Biochemist: The target is a DUF4376 domain-containing protein: MRVYFKKSNLKEYVIWPVPTNTKDYYQVEVDSESDLYGKTAVKTKNGIVLVEPAPTSYHKWSGTEWIISPEQQAIKKNEEIAIMRERINALRDEKSAGGVFVEQLGKWFDSDDKAQKKLLGLKATMDLIGTEMTVDWTCADNTDFEGFGKAHLTAVIAAILQAENHNHTIARQHKAALEQAENPLEYDYLAGWTKNYEDFLNEQNEKLSLP

The starting minibinder is: VENSLYKYYRKREAGGSSSDEDDLEEEFDDEDDRELVARYRIWKKALGLNDEEFLEFLEAASRRRR

Modelled complex:
């Protein structure tokens, strides 16, 4: 049976009815319609041939095999870099929002957006009521810090903001190094971050439990 | 490694007079740094600090860790 593959796009074909303008098509004989199933048409020296589809969307037919052209390699690399930049940002945010240790207080405190909003609201309440207002503030381990006042709030927010700034700096460094990486998806971005509360708990468990 | 926010405040001190808050957002290569600076502005205002006092506030916490 005869199949008409469109010259402008080999993915488009007609079997019936026969196209009125056949010069816009390559004509290919096949044994049956099932010969087209799971195959794609490509141009070779010997005419149009049915082959397995491209392994990836980056591959283009060279005339003899599927290859990734220099143009497609650049596109692929830029897409990989974009993926890795998002992973770096996600880890930055995880490290920043996962709690801070405040040495002055000897406790871990929540550092996510919700915690910062609550700290800001507490600061505003302290300003309205006046000096020496205190509350019981829940630490990252779910214990209360009793007598939590303005000086304690100041120490906590300083630690939160500094950890965020450090992690943004580390993320920028990783993104700069990523741009120079030969294999973006293999770039190791795990170093340099602040420790969060989960990191602390994992370290404690490793010291106590695992062979 | 130089702190991203420290670069911004140093630039404002050296360059003088940009009073336009929108210029800050345009000076960062990464939109997430703009978000960080926006949070810093909120807290600087809430703490009642000027730019120099706020930088000293952040640096004092850093020095205690060393």
């Amino acid at each position: 049976m005869r199949v008409y593959f469109k010259k402008s796009n080999l993915k488009e074909y007609v079997i019936w009815p026969v196209p009125t303008n056949t010069k816009d098509y390559y004509q290919v004989e096949v044994d049956s319609e099932s010969d087209l199933y799971g195959k794609t048409a490509v141009k070779t020296k010997n005419g149009i041939v049915l082959v397995e589809p491209a392994p990836t969307s980056y591959h283009k037919w060279s005339g003899t095999e599927w290859i990734i052209s220099p143009e497609q390699q650049a596109i692929k690399k830029n897409e990989e870099i974009a993926i890795m930049r998002e992973r770096i940002n996600a880890l930055r945010d995880e490290k920043s929002a996962g709690g801070v240790f405040v040495e002055q207080l000897g406790k871990w405190f929540d550092s996510d957006d919700k915690a910062q909003k609550k700290l800001l609201g507490l600061k505003a309440t302290m300003d309205l009521i006046g000096t020496e207002m205190t509350v019981d503030w829940t630490c990252a381990d779910n214990t209360d810090f009793e007598g939590f006042g303005k000086a304690h709030l100041t120490a906590v927010i300083a630690a939160i903001l500094q950890a965020e700034n450090h992690n943004h700096t580390i993320a920028r460094q990783h993104k700069a190094a990523l741009e120079q990486a030969e294999n973006p998806l293999e770039y190791d971005y795990l170093a340099g971050w602040t420790k969060n509360y989960e990191d602390f708990l994992n370290e404690q468990n490793e010291k106590l439990s695992l062979p | 490694v130089e702190n991203s926010l420290y670069k911004y405040y140093r630039k404002r001190e050296a360059g003088g007079s940009s009073s336009d808050e929108d210029d800050l957002e345009e000076e960062f290569d990464d939109e997430d740094d703009r978000e960080l600076v926006a949070r810093y502005r909120i807290w600087k205002k809430a703490l009642g600090l000027n730019d120099e006092e706020f930088l000293e506030f952040l640096e004092a916490a850093s020095r205690r860790r060393r």

How does it sit?

Structural biologist: All structures and binding effects here are computed, not measured. The binder lays helices 2 and 3 against a helical face of the target. Its Y40, W43, F54 and L58 gather around target L161, while its D30, D32, D33 and R39 form salt bridges with target K175, R92, R172 and E164, respectively. Each variant alters the best binder so far, the parent.

Biochemist: R39N would impair recognition of the target. True?

Structural biologist: Not true; predicted recognition stays steady. On helix 2, arginine's salt bridge to target E164 gives way to hydrogen bonds with target Q116 and E164. Neutral polar contacts seem able to replace the charge pair, but without a gain, the parent stays.

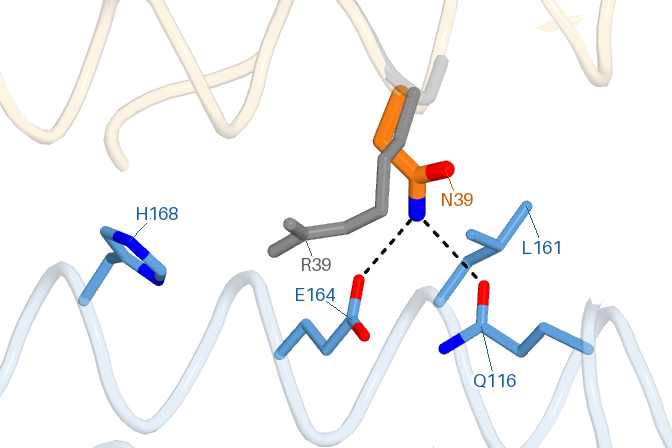
R39N beside target Q116 and E164, with the old side chain gray, the new one orange and target residues blue. These views use one predicted model apiece and draw its polar contacts as dashes; the text goes by what most predictions agree on, which may be fewer bonds.

Biochemist: Does F54Y reduce affinity?

Structural biologist: Yes, modelled affinity decreases. Either ring on helix 3 rests against target L161, so the contacts don't explain it. Possibly the added hydroxyl is poorly accommodated in nonpolar surroundings.

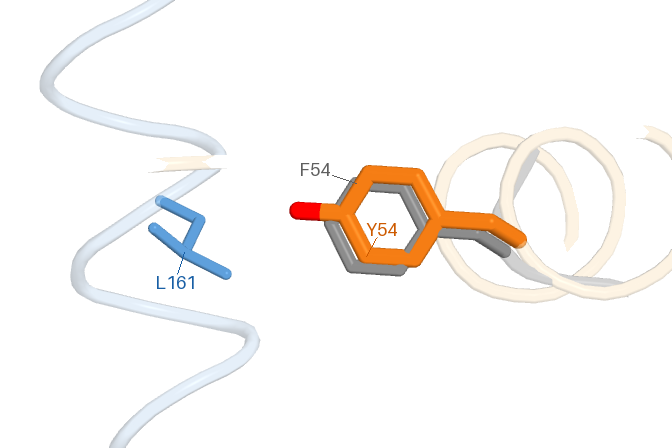
F54Y beside target L161.

Biochemist: Do L5Y and F57Y together undermine what the parent does well?

Structural biologist: No, the variant is predicted to keep pace, and isn't kept. Y57 on helix 3 still lies against target T154 and A158 and adds hydrogen bonds to their backbone. Y5 on helix 1 finds no lasting partner, and binder N3 and S4 lose hydrogen bonds to the target. Gains and losses may cancel.

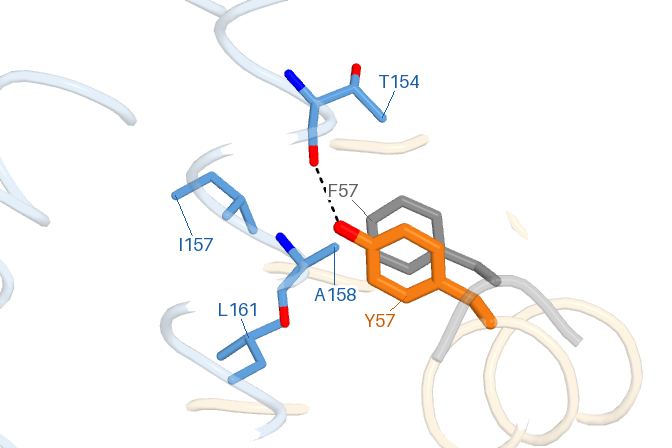
F57Y beside target T154 and A158.

Biochemist: Could R65A weaken the interaction?

Structural biologist: Unlikely; it is expected to strengthen it, and this becomes the parent. The arginine on helix 3 only grazes target F101, E103 and Q162, whereas alanine settles against Q162. A small side chain probably fits more closely here, outweighing the loss of binder S4's backbone hydrogen bond to target T169.

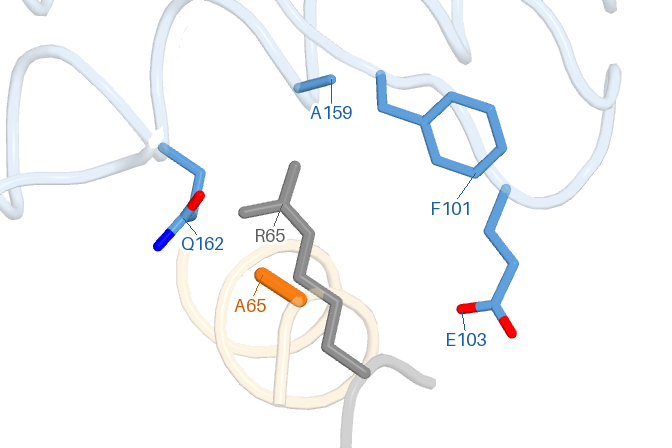
R65A near target F101, E103 and Q162.

Biochemist: Is Y40F bad news for binding?

Structural biologist: No, the prediction is good news, and Y40F joins R65A in the parent. This helix 2 ring gives up a hydrogen bond to target N165 but extends its packing from target L161 to E164 and N165. Binder D33 and W43 gain hydrogen bonds to target H168 and Q116, while binder D32 loses one to target N89. Removing the hydroxyl may let the helix seat better.

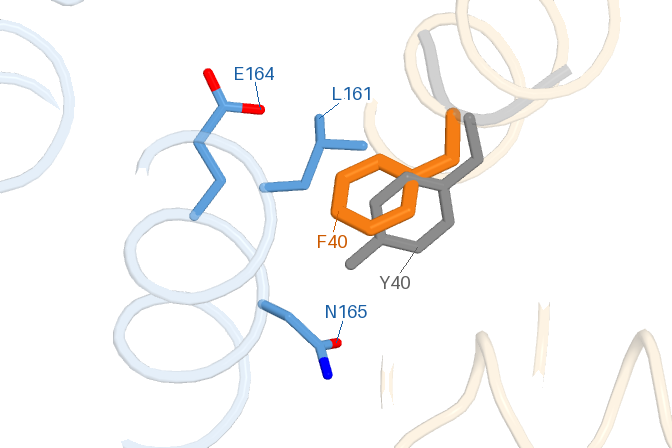
Y40F beside target L161, E164 and N165.

Biochemist: N3D with A46Y would impair recognition. True?

Structural biologist: True, predicted recognition is severely impaired. In the opening loop, D3 keeps a hydrogen bond to target N165 but loses the one to T169. Y46 on helix 2 adds packing against target L120 and K123, yet the new hydrogen bonds of binder D33 and W43 disappear. The bulky ring may displace the helix, though neither substitution can be blamed alone.

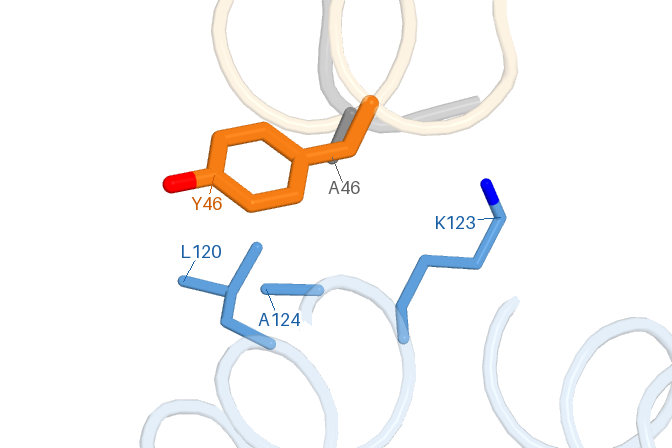
A46Y beside target L120 and K123.

Biochemist: Does A65H reduce affinity?

Structural biologist: Yes, computed affinity falls sharply. Histidine still meets target Q162, but binder D33 and W43 again lose those hydrogen bonds, and F40 leaves target E164. Contacts gained by binder D30 and D32 apparently don't compensate. Alanine outperforming both arginine and histidine suggests limited room.

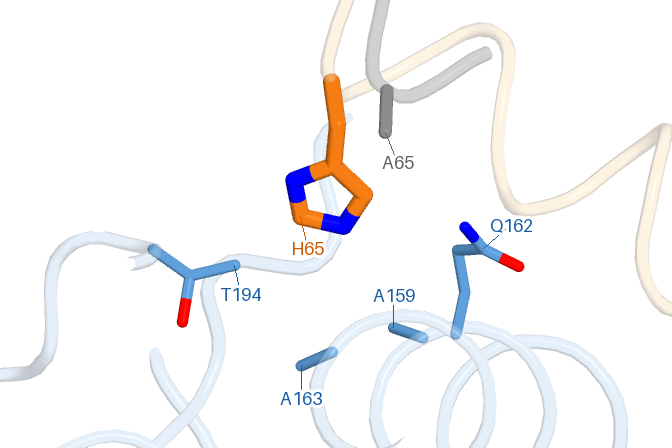
A65H near target A159, Q162 and A163.

Biochemist: Do L5F and L36R undermine the parent?

Structural biologist: Yes, they undermine its predicted binding. Binder position 5 just brushes target N165 either way. On helix 2, L36 rests against target E164 and H168, while arginine keeps only H168 and forms no salt bridge with the glutamate. That lost packing may matter, but the pair leaves the cause open.

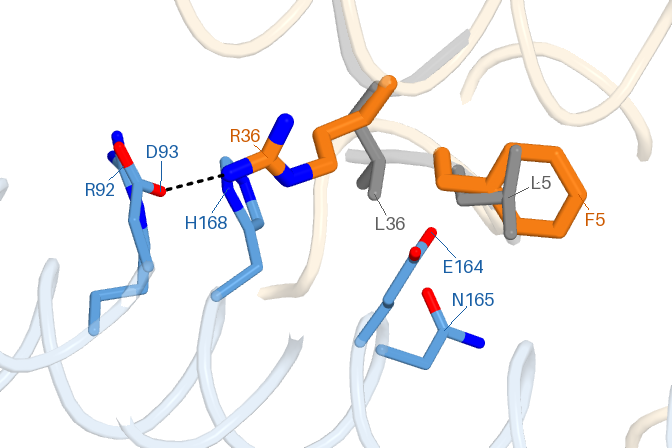
L36R and L5F near target E164, N165 and H168.

Biochemist: Could L58I weaken the interaction?

Structural biologist: Unlikely; it is expected to stay similar, so the parent stands. Both isomers reach target L161 from helix 3, suggesting that this nonpolar contact tolerates different branching.

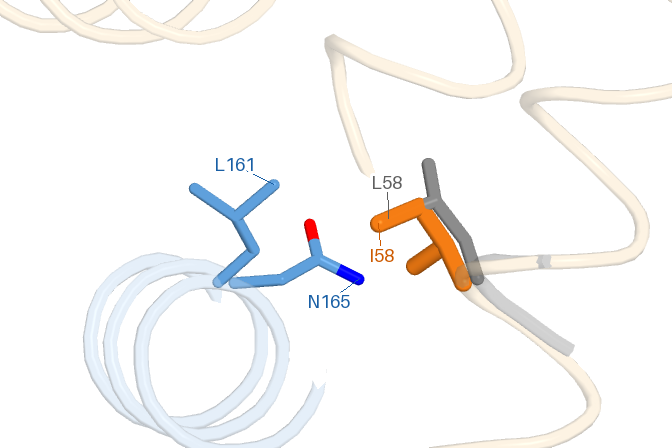
L58I near target L161 and N165.

Biochemist: Is L5I with R64G bad news?

Structural biologist: Neither good nor bad in the prediction, and the parent is unchanged. I5 sits more firmly against target N165, while glycine on helix 3 replaces an arginine that only skims target E103 and Q104. Binder F40 and A61 lose packing with target E164 and Q162, perhaps offsetting any gain.

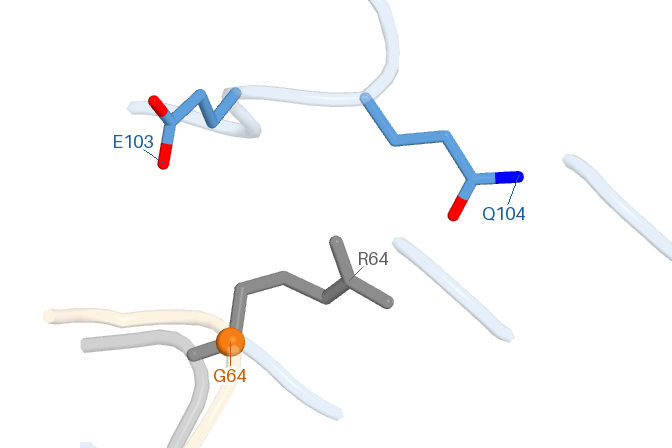
R64G near target E103 and Q104.

Biochemist: A61V would impair recognition. True?

Structural biologist: True, modelled recognition is impaired. Alanine on helix 3 nestles against target A158 and Q162; valine keeps only Q162. Binder A65 also loses its contact there, and W43 its hydrogen bond to target Q116. The branched side chain probably props the surfaces apart.

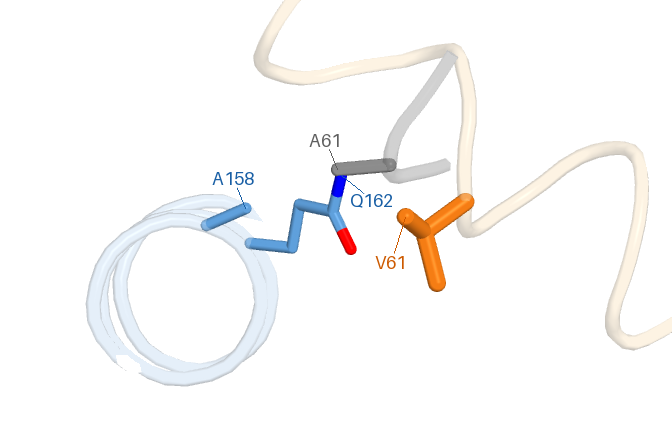
A61V beside target A158 and Q162.

Biochemist: Do F40L and W43F reduce affinity?

Structural biologist: Yes, predicted affinity drops greatly. L40 retains target L161 but loses E164 and N165. F43, also on helix 2, loses target L119 and, lacking tryptophan's ring NH, the hydrogen bond to target Q116. Shrinking both likely underfills the central interface, though their shares can't be separated.

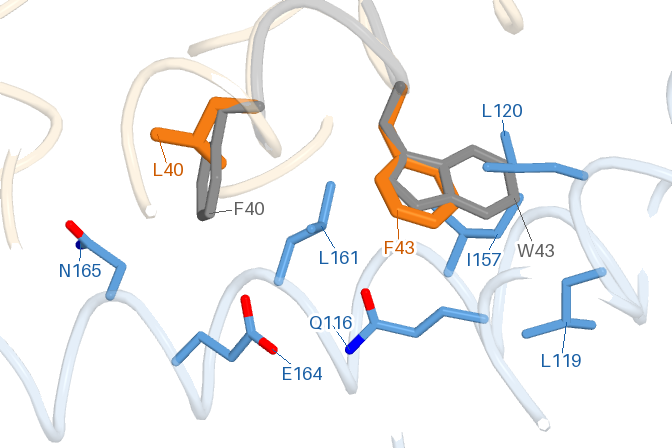
W43F and F40L near target Q116, L119, L161, E164 and N165.

Biochemist: Do V1S and W43K undermine the parent?

Structural biologist: Yes, its computed binding suffers. Serine loosens the binder tip's contact with target Q173. Lysine preserves the hydrogen bond to target Q116 and adds a salt bridge to E164, but gives up target L119, L120 and I157. A charge pair seems a poor replacement for that broad nonpolar contact, although V1S may contribute.

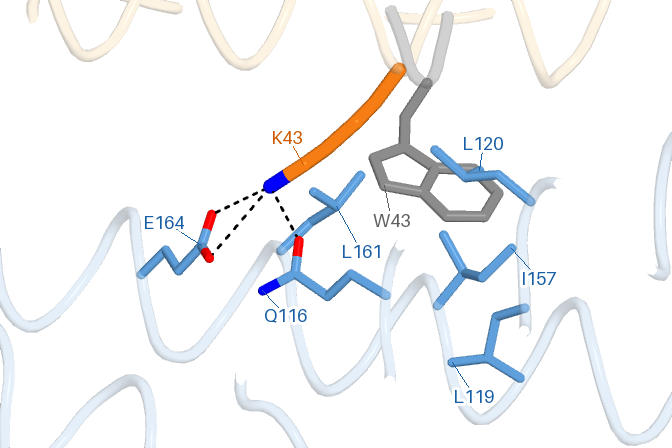
W43K near target Q116, L119, L120, I157 and E164.

Biochemist: Could L36V weaken the interaction?

Structural biologist: Yes, it is predicted to weaken it. Valine keeps target H168 but no longer reaches E164. Its shorter reach may be responsible, as may its lower preference for helices.

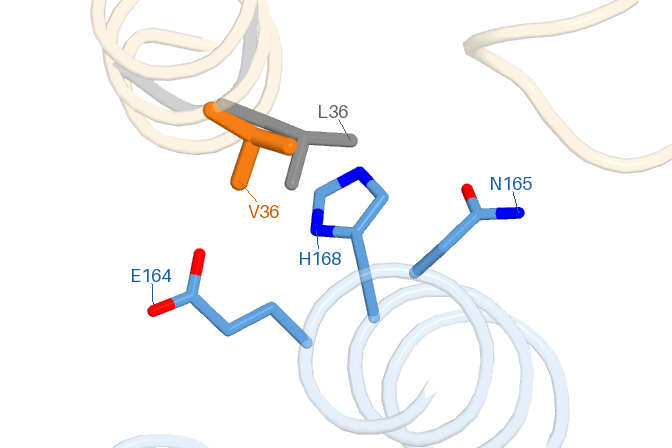
L36V beside target E164 and H168.

Biochemist: Is L36I with A65E bad news?

Structural biologist: Yes, very bad news for predicted binding. Isoleucine preserves both of leucine's contacts, but E65 has no stable partner, and binder A61 also loses target Q162. This fits a preference for something small at binder position 65, without clearing L36I.

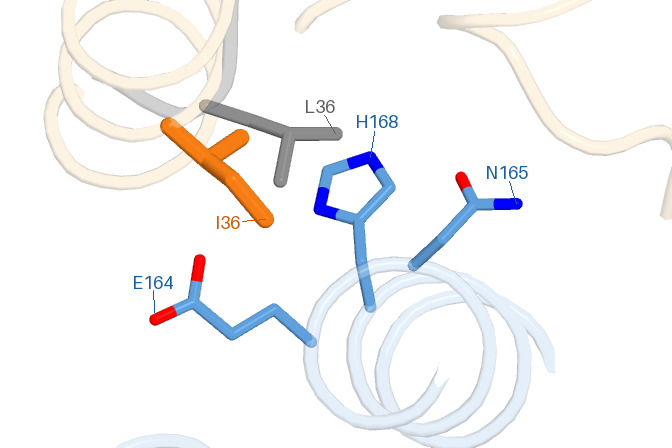
L36I beside target E164 and H168.

Biochemist: L5I with G15D would impair recognition. True?

Structural biologist: Not true; predicted recognition improves, and both are kept. Both lie on helix 1, where position 5 still only grazes target N165 and position 15 still makes no lasting contact. The contacts don't explain the gain. Replacing glycine might steady the helix, but neither substitution is tested alone.

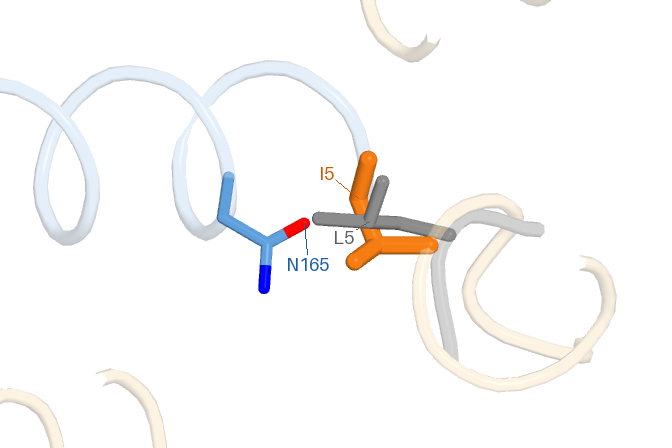
L5I near target N165.

Biochemist: Which design is best overall?

Structural biologist: The one carrying L5I, G15D, Y40F and R65A. It is predicted to bind far better than the start, with a confidently modelled interface.

Its sequence is: VENSIYKYYRKREADGSSSDEDDLEEEFDDEDDRELVARFRIWKKALGLNDEEFLEFLEAASRRAR

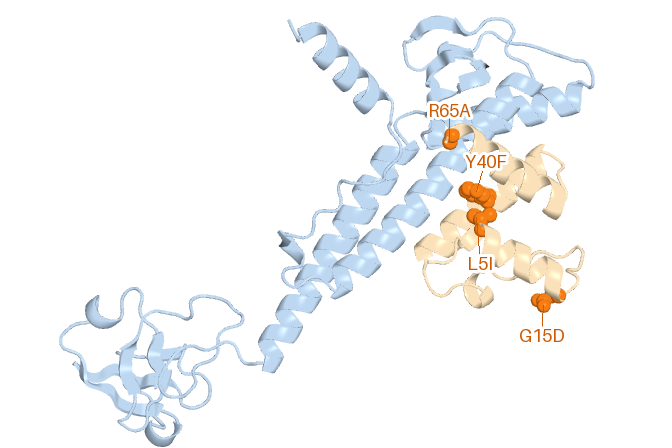
The final complex, with the target pale blue, the binder pale orange and the side chains of L5I, G15D, Y40F and R65A as orange spheres.

Biochemist: What does this target want from a binder?

Structural biologist: The predictions favor a nonpolar cluster around target L161, built from binder F40, W43, F54 and either leucine or isoleucine at 58. Phenylalanine beats tyrosine at both 40 and 54. Tryptophan at 43 also covers target L119, L120 and I157 and hydrogen bonds to Q116, while leucine at 36 spans target E164 and H168. Facing target Q162, alanine is favored at binder positions 61 and 65.

Around this core, binder D32 and D33 pair with target R92, K175 and R172, though no substitution tests them, and binder position 39 accepts arginine or asparagine. The predictions discourage bulk at 61 or 65 and valine at 36. On the less certain evidence of paired substitutions, they also discourage shrinking the aromatics at 40 and 43, placing a positive charge at 36 or 43, and adding a large ring at 46.